Target, a DUF4309 domain-containing protein from Eubacteriales: MTTQFKKMLASLTALALLSASFAGCTHSQATGSQNPVSTGSTPASSVSADSTVTSDVSSAPQDSSQVDEQTALLQDIQKAAKEGKVIDIPFSVNTNVIEDVQEKWGKEDKSEYIASAKGIYNTYSKHNAVFAFNKGEQIFEVRTLDGKWKELTLSKVKAVLGKPDYDVTSGKDHIIGYVASKDYKILMVFPKDGDDPKLDHYSVLYPQGTINSMAGDPGRQW

Starting minibinder, 66 residues: GPPPPKNPAEAAELEEEKQIVLRLEEKYFAELRALKADPNATEASKARVRLLRQILSQMHNFLSGP

Modelled complex:
Amino acid sequence: MTTQFKKMLASLTALALLSASFAGCTHSQATGSQNPVSTGSTPASSVSADSTVTSDVSSAPQDSSQVDEQTALLQDIQKAAKEGKVIDIPFSVNTNVIEDVQEKWGKEDKSEYIASAKGIYNTYSKHNAVFAFNKGEQIFEVRTLDGKWKELTLSKVKAVLGKPDYDVTSGKDHIIGYVASKDYKILMVFPKDGDDPKLDHYSVLYPQGTINSMAGDPGRQW
Amino acid sequence: GPPPPKNPAEAAELEEEKQIVLRLEEKYFAELRALKADPNATEASKARVRLLRQILSQMHNFLSGP
């Protein structure tokens, strides 16, 4: 019996013991004073700026300095990816299961099993989203197909996010990747052809949900 | 996933263990699907679904090795 198999069996045994405890102890509910009303009148700790500023009726100068909208968008993409999320999709890799998506958005339009990933890919065309999940139903990829990102050029992405941690050509695709956090990665897919191709789609990945199972899949090996 | 096997006997043992886990994974995944398809979910069946997800996640991690 290998060490890893022993570790798996120990984990399964712990899960079984935990479940038996929950089934056997349903009355350990010490909700003493669970007040249905939260009377939270704490004084707002507002910094009292002693502002003697009179109401200024003059038009404040318009701030003509602005962050480029595409730069701000790419920064927001990176920020959301640190939380395991694609922008405008309210489900995260790792912490959400596919049932969470099914409960909120209903039945997927398409479901494909990808044997090399040991994962199931569910498409929600109305939401411009694809979710990949393992047999434990844990989401390990969220992909956006939203047109809002499709004006982002390869050169603009590299200028804002810097040198990719992963950069390959595979078939018709130019694939780049960025480490977002210890646990999460960004994958961006461009057409191979053209001088400065526009983003086709991007994903946030939780590689630990698919480690080794996707080793043959382009853009998953980093 | 498990580390690479050190010798032919360990490789055979790991392959045997992977086959056992594959059969158990298939059984537990079938149970999960059946419970989720049942329109008459109970608190007990919902708790079972949550447990099955955790079991299947551990099996996925084991099978994801070389």
């Amino acid at each position: 019996m290998t060490t890893q198999f022993k570790k798996m069996l120990a984990s399964l045994t712990a899960l079984a013991l935990l479940s038996a405890s929950f089934a056997g102890c349903t009355h350990s509910q010490a909700t003493g004073s669970q007040n249905p009303v939260s009377t939270g009148s704490t004084p707002a700790s507002s910094v009292s700026a002693d502002s003697t500023v009179t109401s200024d009726v003059s038009s404040a100068p318009q701030d003509s300095s602005q962050v480029d909208e595409q730069t701000a968008l790419l920064q927001d993409i990176q920020k959301a990816a640190k939380e395991g999320k694609v922008i405008d999709i309210p489900f995260s890799v790792n912490t959400n299961v596919i049932e969470d998506v099914q409960e909120k958005w209903g039945k997927e339009d398409k479901s494909e099993y990808i044997a090399s990933a040991k994962g199931i890919y569910n498409t929600y065309s109305k939401h411009n989203a694809v979710f990949a999940f393992n047999k434990g139903e844990q989401i390990f990829e969220v992909r956006t197909l939203d047109g809002k990102w499709k004006e982002l050029t390869l050169s603009k992405v590299k200028a804002v996010l810097g040198k990719p941690d992963y950069d390959v050509t595979s078939g018709k695709d130019h694939i780049i990747g960025y480490v977002a956090s210890k646990d999460y990665k960004i994958l961006m897919v461009f057409p191979k052809d053209g001088d400065d191709p526009k983003l086709d789609h991007y994903s946030v990945l939780y590689p630990q949900g698919t480690i080794n199972s996707m080793a043959g899949d382009p853009g998953r090996q980093w | 996933g498990p580390p690479p096997p050190k010798n032919p006997a360990e490789a055979a043992e790991l392959e045997e263990e992977k086959q056992i886990v594959l059969r158990l994974e298939e059984k537990y995944f079938a149970e999960l699907r059946a419970l989720k398809a049942d329109p008459n979910a109970t608190e007990a069946s919902k708790a079972r679904v949550r447990l099955l997800r955790q079991i299947l996640s551990q099996m996925h991690n084991f099978l994801s090795g070389p």

All structures and effects on binding described here were computed by a prediction model, not measured.

## Mutant 1: E13I+I55L

E13I+I55L left predicted binding essentially unchanged, and the starting design was kept. In binder helix 1, Glu13 had hydrogen-bonded to the backbone of target Met1, whereas isoleucine only grazed that residue. In helix 2, Leu55 lay against target Leu12 as isoleucine had. The binder shifted, and new contacts elsewhere may have offset the losses.

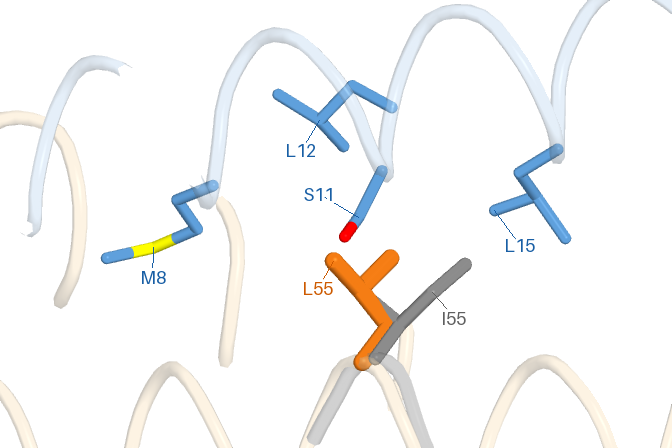
I55L near target Met8, Leu12 and Leu15, with the old binder overlaid on the new pose, the old side chain gray, the new one orange and target residues blue. Only one of the repeated predictions is pictured each time, with dashes for its possible hydrogen bonds; the text follows the consensus of the predictions, so the two can differ.

## Mutant 2: R53S

Predicted affinity was lower with R53S. From helix 2, the binder's Arg53 had formed salt bridges with target Glu99 and Glu137. The mutant could not be placed reliably, but serine was probably too short to reach this acidic pair.

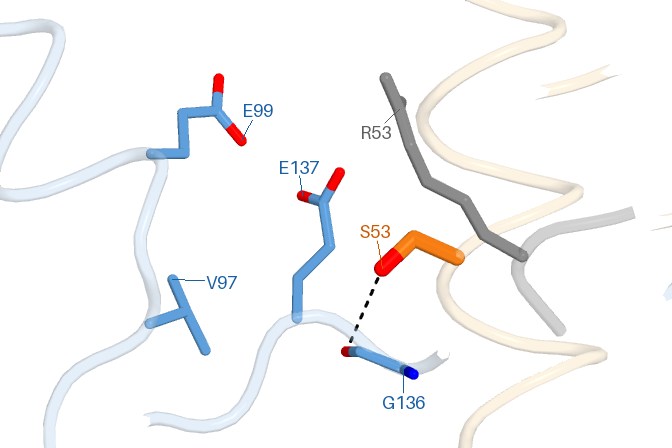
R53S beside target Val97, Glu99 and Glu137.

## Mutant 3: R53L+F62Y

R53L+F62Y scored below the starting design. Leucine could not replace arginine's salt bridges, while tyrosine added a hydroxyl where binder Phe62 had met target Gln4, Phe5 and Met8. The pose was uncertain, and the two effects could not be separated.

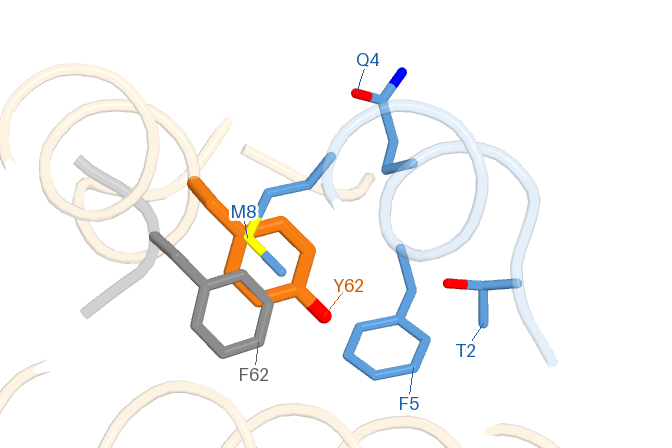
F62Y among target Gln4, Phe5 and Met8.

## Mutant 4: R53L+I55K

The R53L+I55K mutant was predicted to bind more weakly than the start. It again lacked a partner for the target's glutamates at binder position 53, and it put a charge where binder Ile55 had touched the nonpolar target Leu12. Either mismatch could have mattered, though no dependable pose emerged.

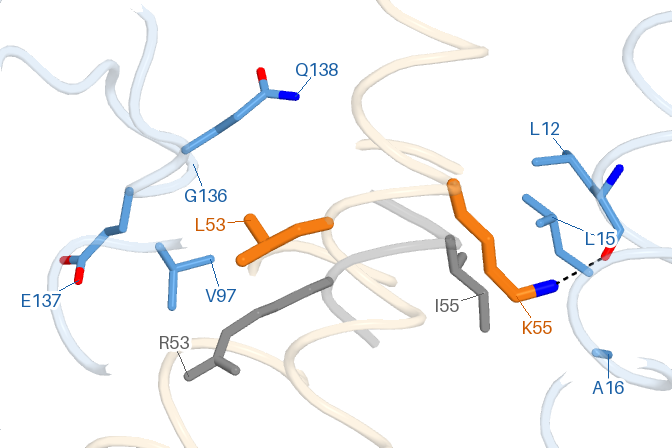
R53L+I55K with target Leu12, Leu15, Val97 and Glu137.

## Mutant 5: P2R+K36Y

P2R+K36Y reduced predicted binding. Pro2, in the binder's opening loop, had rested on target Gln4. Lys36, in helix 1, had made a salt bridge to target Glu137 and a hydrogen bond to target Gln102. Losing that charge pair was a plausible cause, but the loop changed too and the new contacts were unresolved.

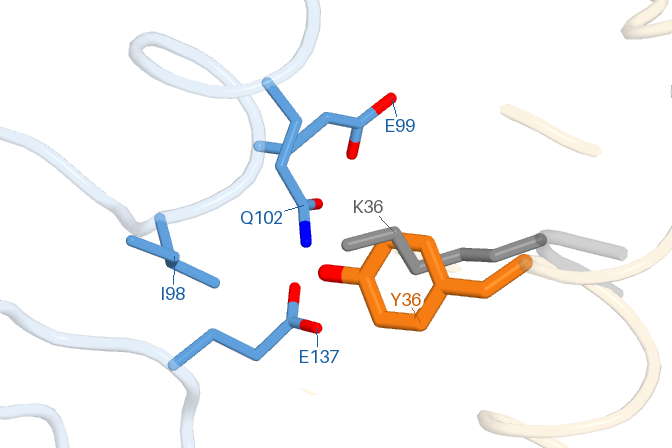
K36Y overlaid on the earlier design's pose, near target Glu99, Gln102 and Glu137.

## Mutant 6: L32K+L56V

With L32K+L56V, predicted affinity was far lower than at the start. Binder Leu32 and Leu56, on different helices, had contacted target Glu137 and Lys135 respectively. Valine may have been too short, and the new lysine may have been repelled by target Lys135, but there was no trustworthy pose to check either idea.

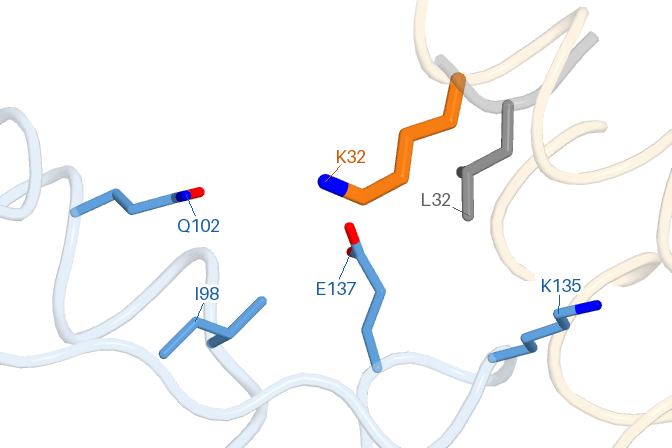
L32K overlaid on the earlier design's pose, near target Gln102, Lys135 and Glu137.

## Mutant 7: H60T

H60T improved predicted binding and became the best design so far. In helix 2, histidine had touched target Asn134 and hydrogen-bonded to the backbone of target Gly209. Threonine gave up that bond but nestled against target Asn134, Gly209 and Thr210.

The smaller side chain seemed to let the binder settle differently. Its Ile20 now reached target Phe5, its Ser57 met target Gln138, and its Arg48 hydrogen-bonded to target Ser19, although its Pro3 and Gln58 lost packing.

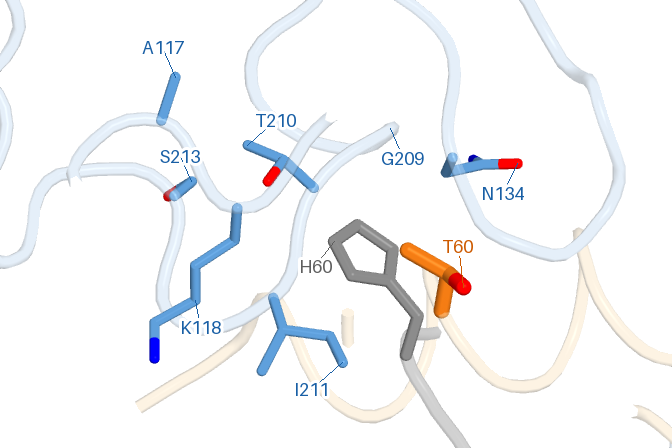
H60T beside target Asn134, Gly209 and Thr210.

## Mutant 8: S57D+T60H

S57D+T60H scored below the H60T design. Aspartate did not hold serine's contact with target Gln138, and the restored histidine bonded to the backbone of target Gln208. The binder moved and lost its recent contacts with target Phe5 and Ser19, a change either replacement could have driven.

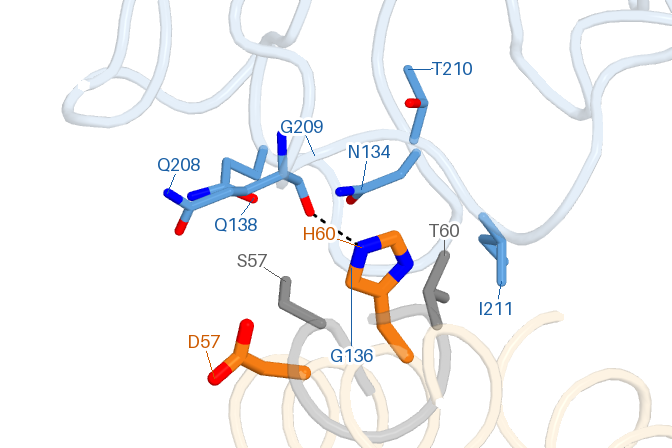
S57D+T60H with target Gln138, Gln208, Gly209 and Thr210.

## Mutant 9: F62Y

F62Y alone made no appreciable difference to predicted affinity and was not kept. Tyrosine covered target Gln4, Phe5 and Met8 just as phenylalanine had, suggesting room for the hydroxyl. Binder Asn61 lost its hydrogen bond to target Gln208 at no evident cost.

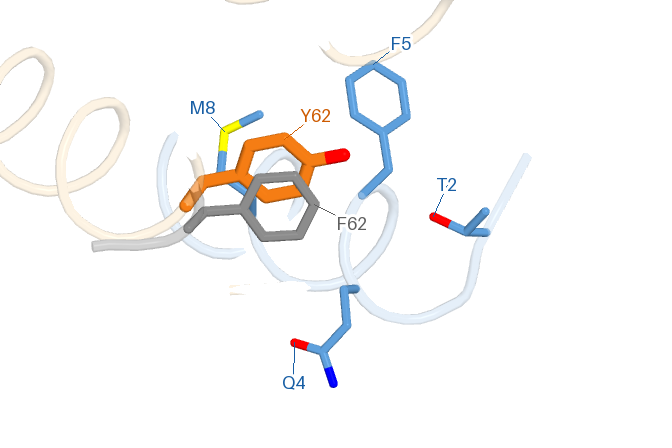
F62Y against target Gln4, Phe5 and Met8.

## Mutant 10: Y28M

Y28M scored about level with the best design so far, so tyrosine stayed. From helix 1, its ring had spanned target Leu12 and Leu15, while methionine reached only Leu12. The Leu15 contact was perhaps dispensable, or offset by a new hydrogen bond from binder Asn61 to target Gln4.

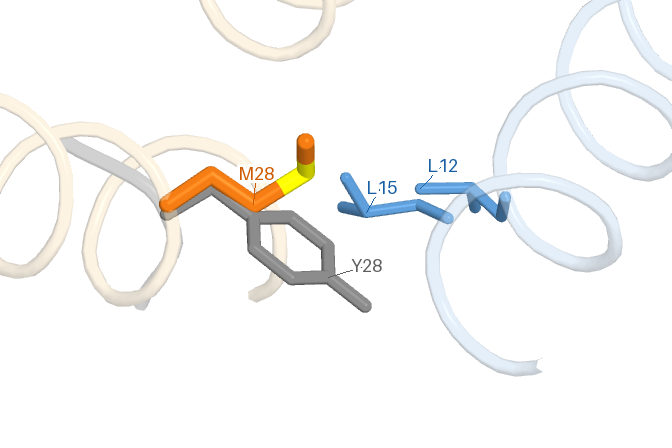
Y28M next to target Leu12 and Leu15.

## Mutant 11: F62A

F62A lowered predicted affinity. Alanine still touched target Met8, and its backbone hydrogen-bonded to target Gln4, but the contact with target Phe5 vanished. The pose changed, and binder Glu13 and Glu17 lost interactions with target Met1. An aromatic ring here probably helped hold the target's N-terminal helix.

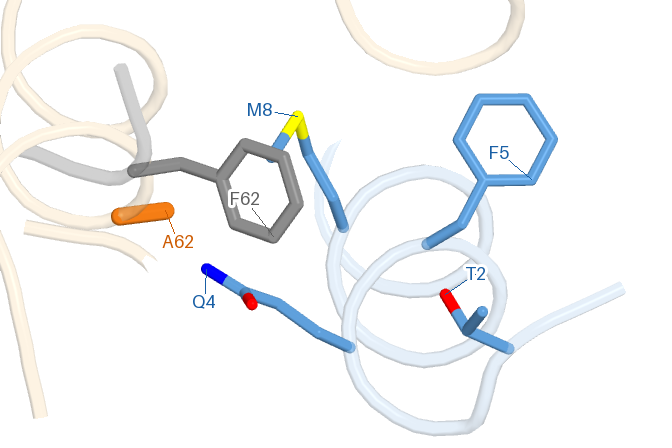
F62A facing target Gln4, Phe5 and Met8.

## Mutant 12: S57Y

The S57Y mutant was predicted to bind more weakly. Tyrosine kept serine's contact with target Gln138, yet binder Ile20 left target Phe5 and binder Arg48 lost its bond to target Ser19. The bulky ring may have disturbed the seating of helix 2, even though binder Gln58 regained some packing.

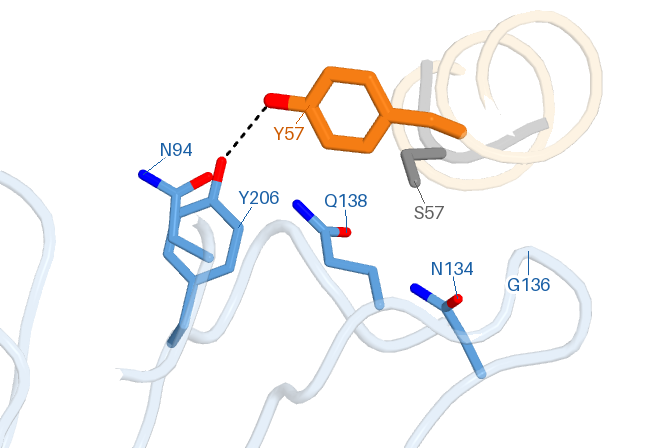
S57Y near target Asn134, Gln138 and Tyr206.

## Mutant 13: K36Y+I55Y

Predicted binding was greatly reduced by K36Y+I55Y. Binder Tyr36 traded lysine's salt bridge for hydrogen bonds to target Glu99 and Glu137. Binder Tyr55 lay against target Leu12 and Leu15 and bonded to the Leu12 backbone. These contacts did not readily explain so large a drop, although the binder also shifted and lost hydrogen bonds to target Ser19 and Gln208.

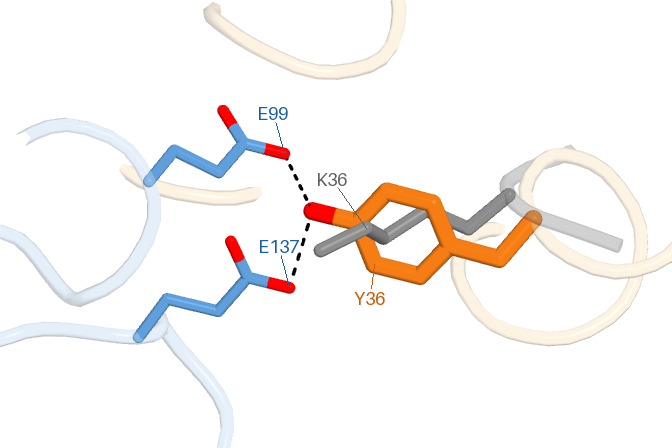
K36Y with target Glu99 and Glu137, the old binder overlaid on the new pose.

## Mutant 14: F29L+L32R

F29L+L32R, both in helix 1, scored below the best design so far. Binder Leu29 kept the contact with target Lys135, and binder Arg32 bonded to that lysine's backbone and touched target Glu137. However, binder Lys36 and Leu56 lost packing on the same target loop, so arginine may have crowded its neighbours. The missing aromatic ring could also have contributed.

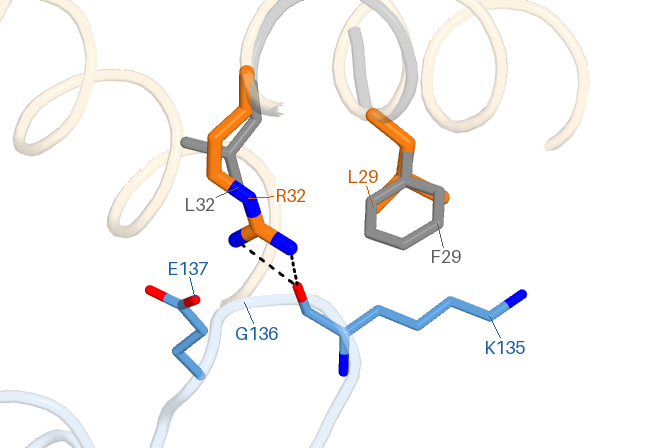
F29L+L32R by target Lys135, Gly136 and Glu137, the old binder overlaid on the new pose.

## Mutant 15: I20V+T60H

Predicted affinity was lower for I20V+T60H. The shorter valine in helix 1 no longer held target Phe5. Histidine recovered its bond to the backbone of target Gly209, but the binder moved and lost contacts with target Ser19 and Gln138. This echoed the earlier return to histidine, though neither mutant isolated it.

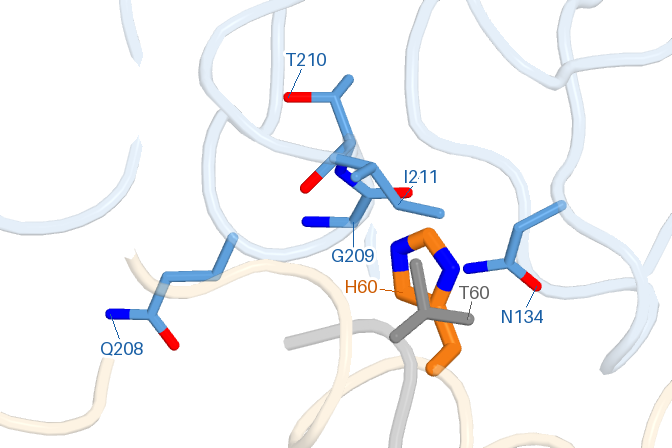
T60H alongside target Asn134, Gly209, Thr210 and Ile211.

## Mutant 16: F29Y+R53Q

F29Y+R53Q was predicted to bind more tightly, and both replacements were carried forward with H60T. Binder Tyr29 stayed against target Lys135. Binder Gln53 replaced arginine's salt bridges with hydrogen bonds to the same target residues, Glu99 and Glu137. Set beside serine and leucine, this suggested that position 53 needed polarity and reach more than charge. Which replacement supplied the gain remained unknown.

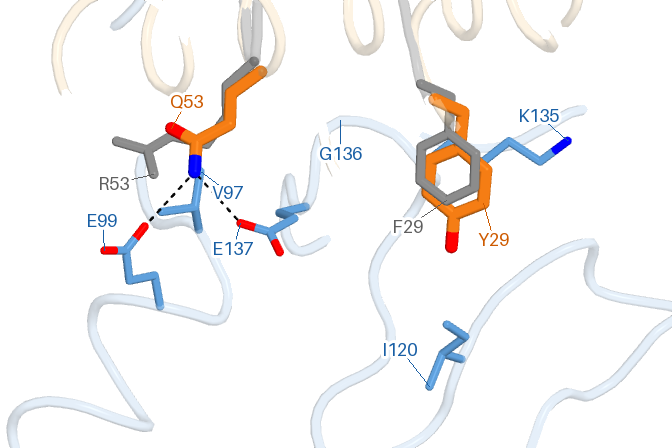
F29Y+R53Q with target Glu99, Lys135 and Glu137.

## Mutant 17: L56M

L56M reduced predicted binding relative to the new best design so far. Leucine in helix 2 had covered target Lys135 and Gly136. Methionine touched only Lys135, and binder Gln53 also lost contact with Gly136. Leucine's branched shape probably fitted this loop more closely.

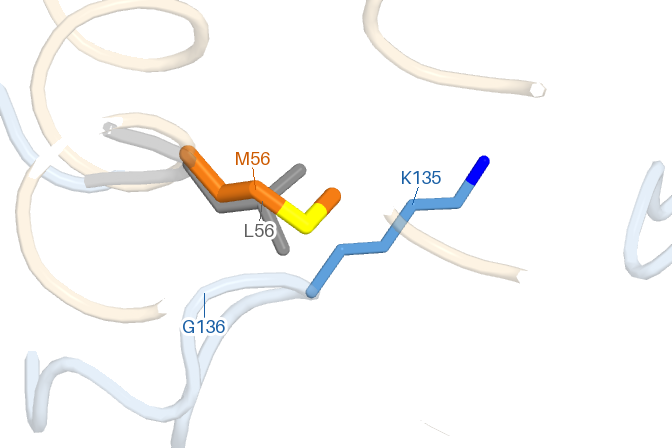
L56M against target Lys135 and Gly136.

## Mutant 18: L51A+N61R

Predicted affinity was higher with L51A+N61R, and both helix 2 replacements were kept. Binder Leu51 had leaned on target Leu15 and Leu18, whereas alanine only brushed that helix. Binder Arg61 exchanged asparagine's hydrogen bond to target Gln208 for one to target Tyr206, while lying along Gln208. Its longer reach was a plausible benefit, but its effect was not separated from alanine's.

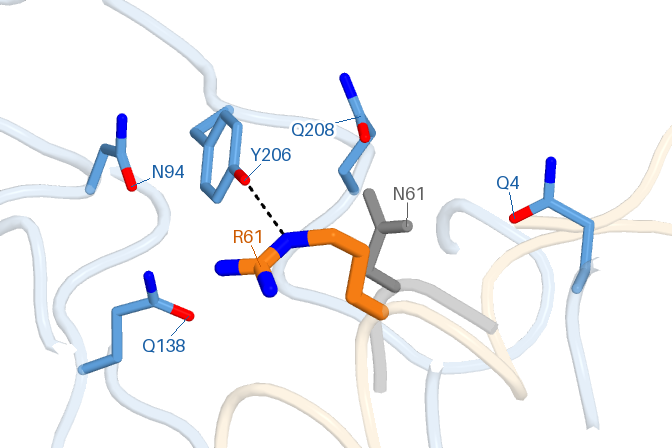
N61R near target Gln138, Tyr206 and Gln208.

## The resulting design

The best design overall carried F29Y+L51A+R53Q+H60T+N61R and was predicted to bind far more tightly than the start, with a confidently modelled interface.

Final sequence: GPPPPKNPAEAAELEEEKQIVLRLEEKYYAELRALKADPNATEASKARVRALQQILSQMTRFLSGP

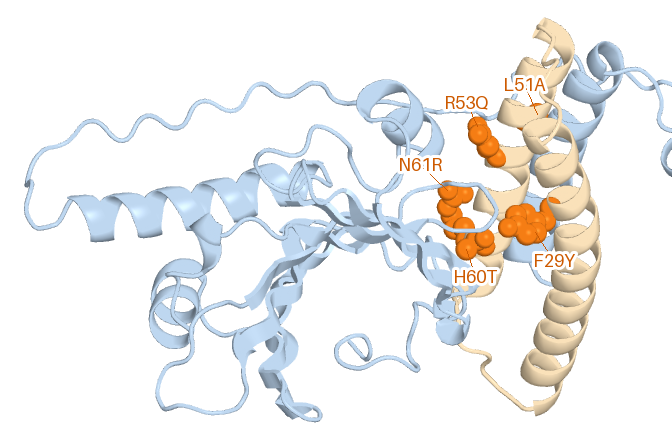
The final complex, with the target pale blue, the binder pale orange and side chains that differ from the start as orange spheres.

## What the predictions favored

Along the target's N-terminal helix, the predictions favored a largely nonpolar face. Binder Ile20, Val21 and Phe62 gathered around target Phe5 and Met8, and binder Ile55 and Met59 met target Leu12. Binder position 62 did best with an aromatic ring, phenylalanine or tyrosine, while positions 28 and 51 tolerated smaller side chains.

At target Glu99 and Glu137, the favored partners were long hydrogen-bond donors: lysine at binder position 36, and glutamine or arginine at 53. Beside target Lys135, the preferred designs had leucine at binder position 56 and an aromatic residue at 29. Toward target Gln138 and the stretch from Tyr206 to Thr210, they had small residues at binder positions 57 and 60, serine and threonine, with arginine at 61 supported only as part of a pair.

Single replacements argued against Ser53, Met56, Tyr57, His60 and Ala62 in the binder. Paired replacements gave less specific warnings against a positive charge at 32, tyrosine at 36, leucine at 53, lysine or tyrosine at 55, and aspartate at 57.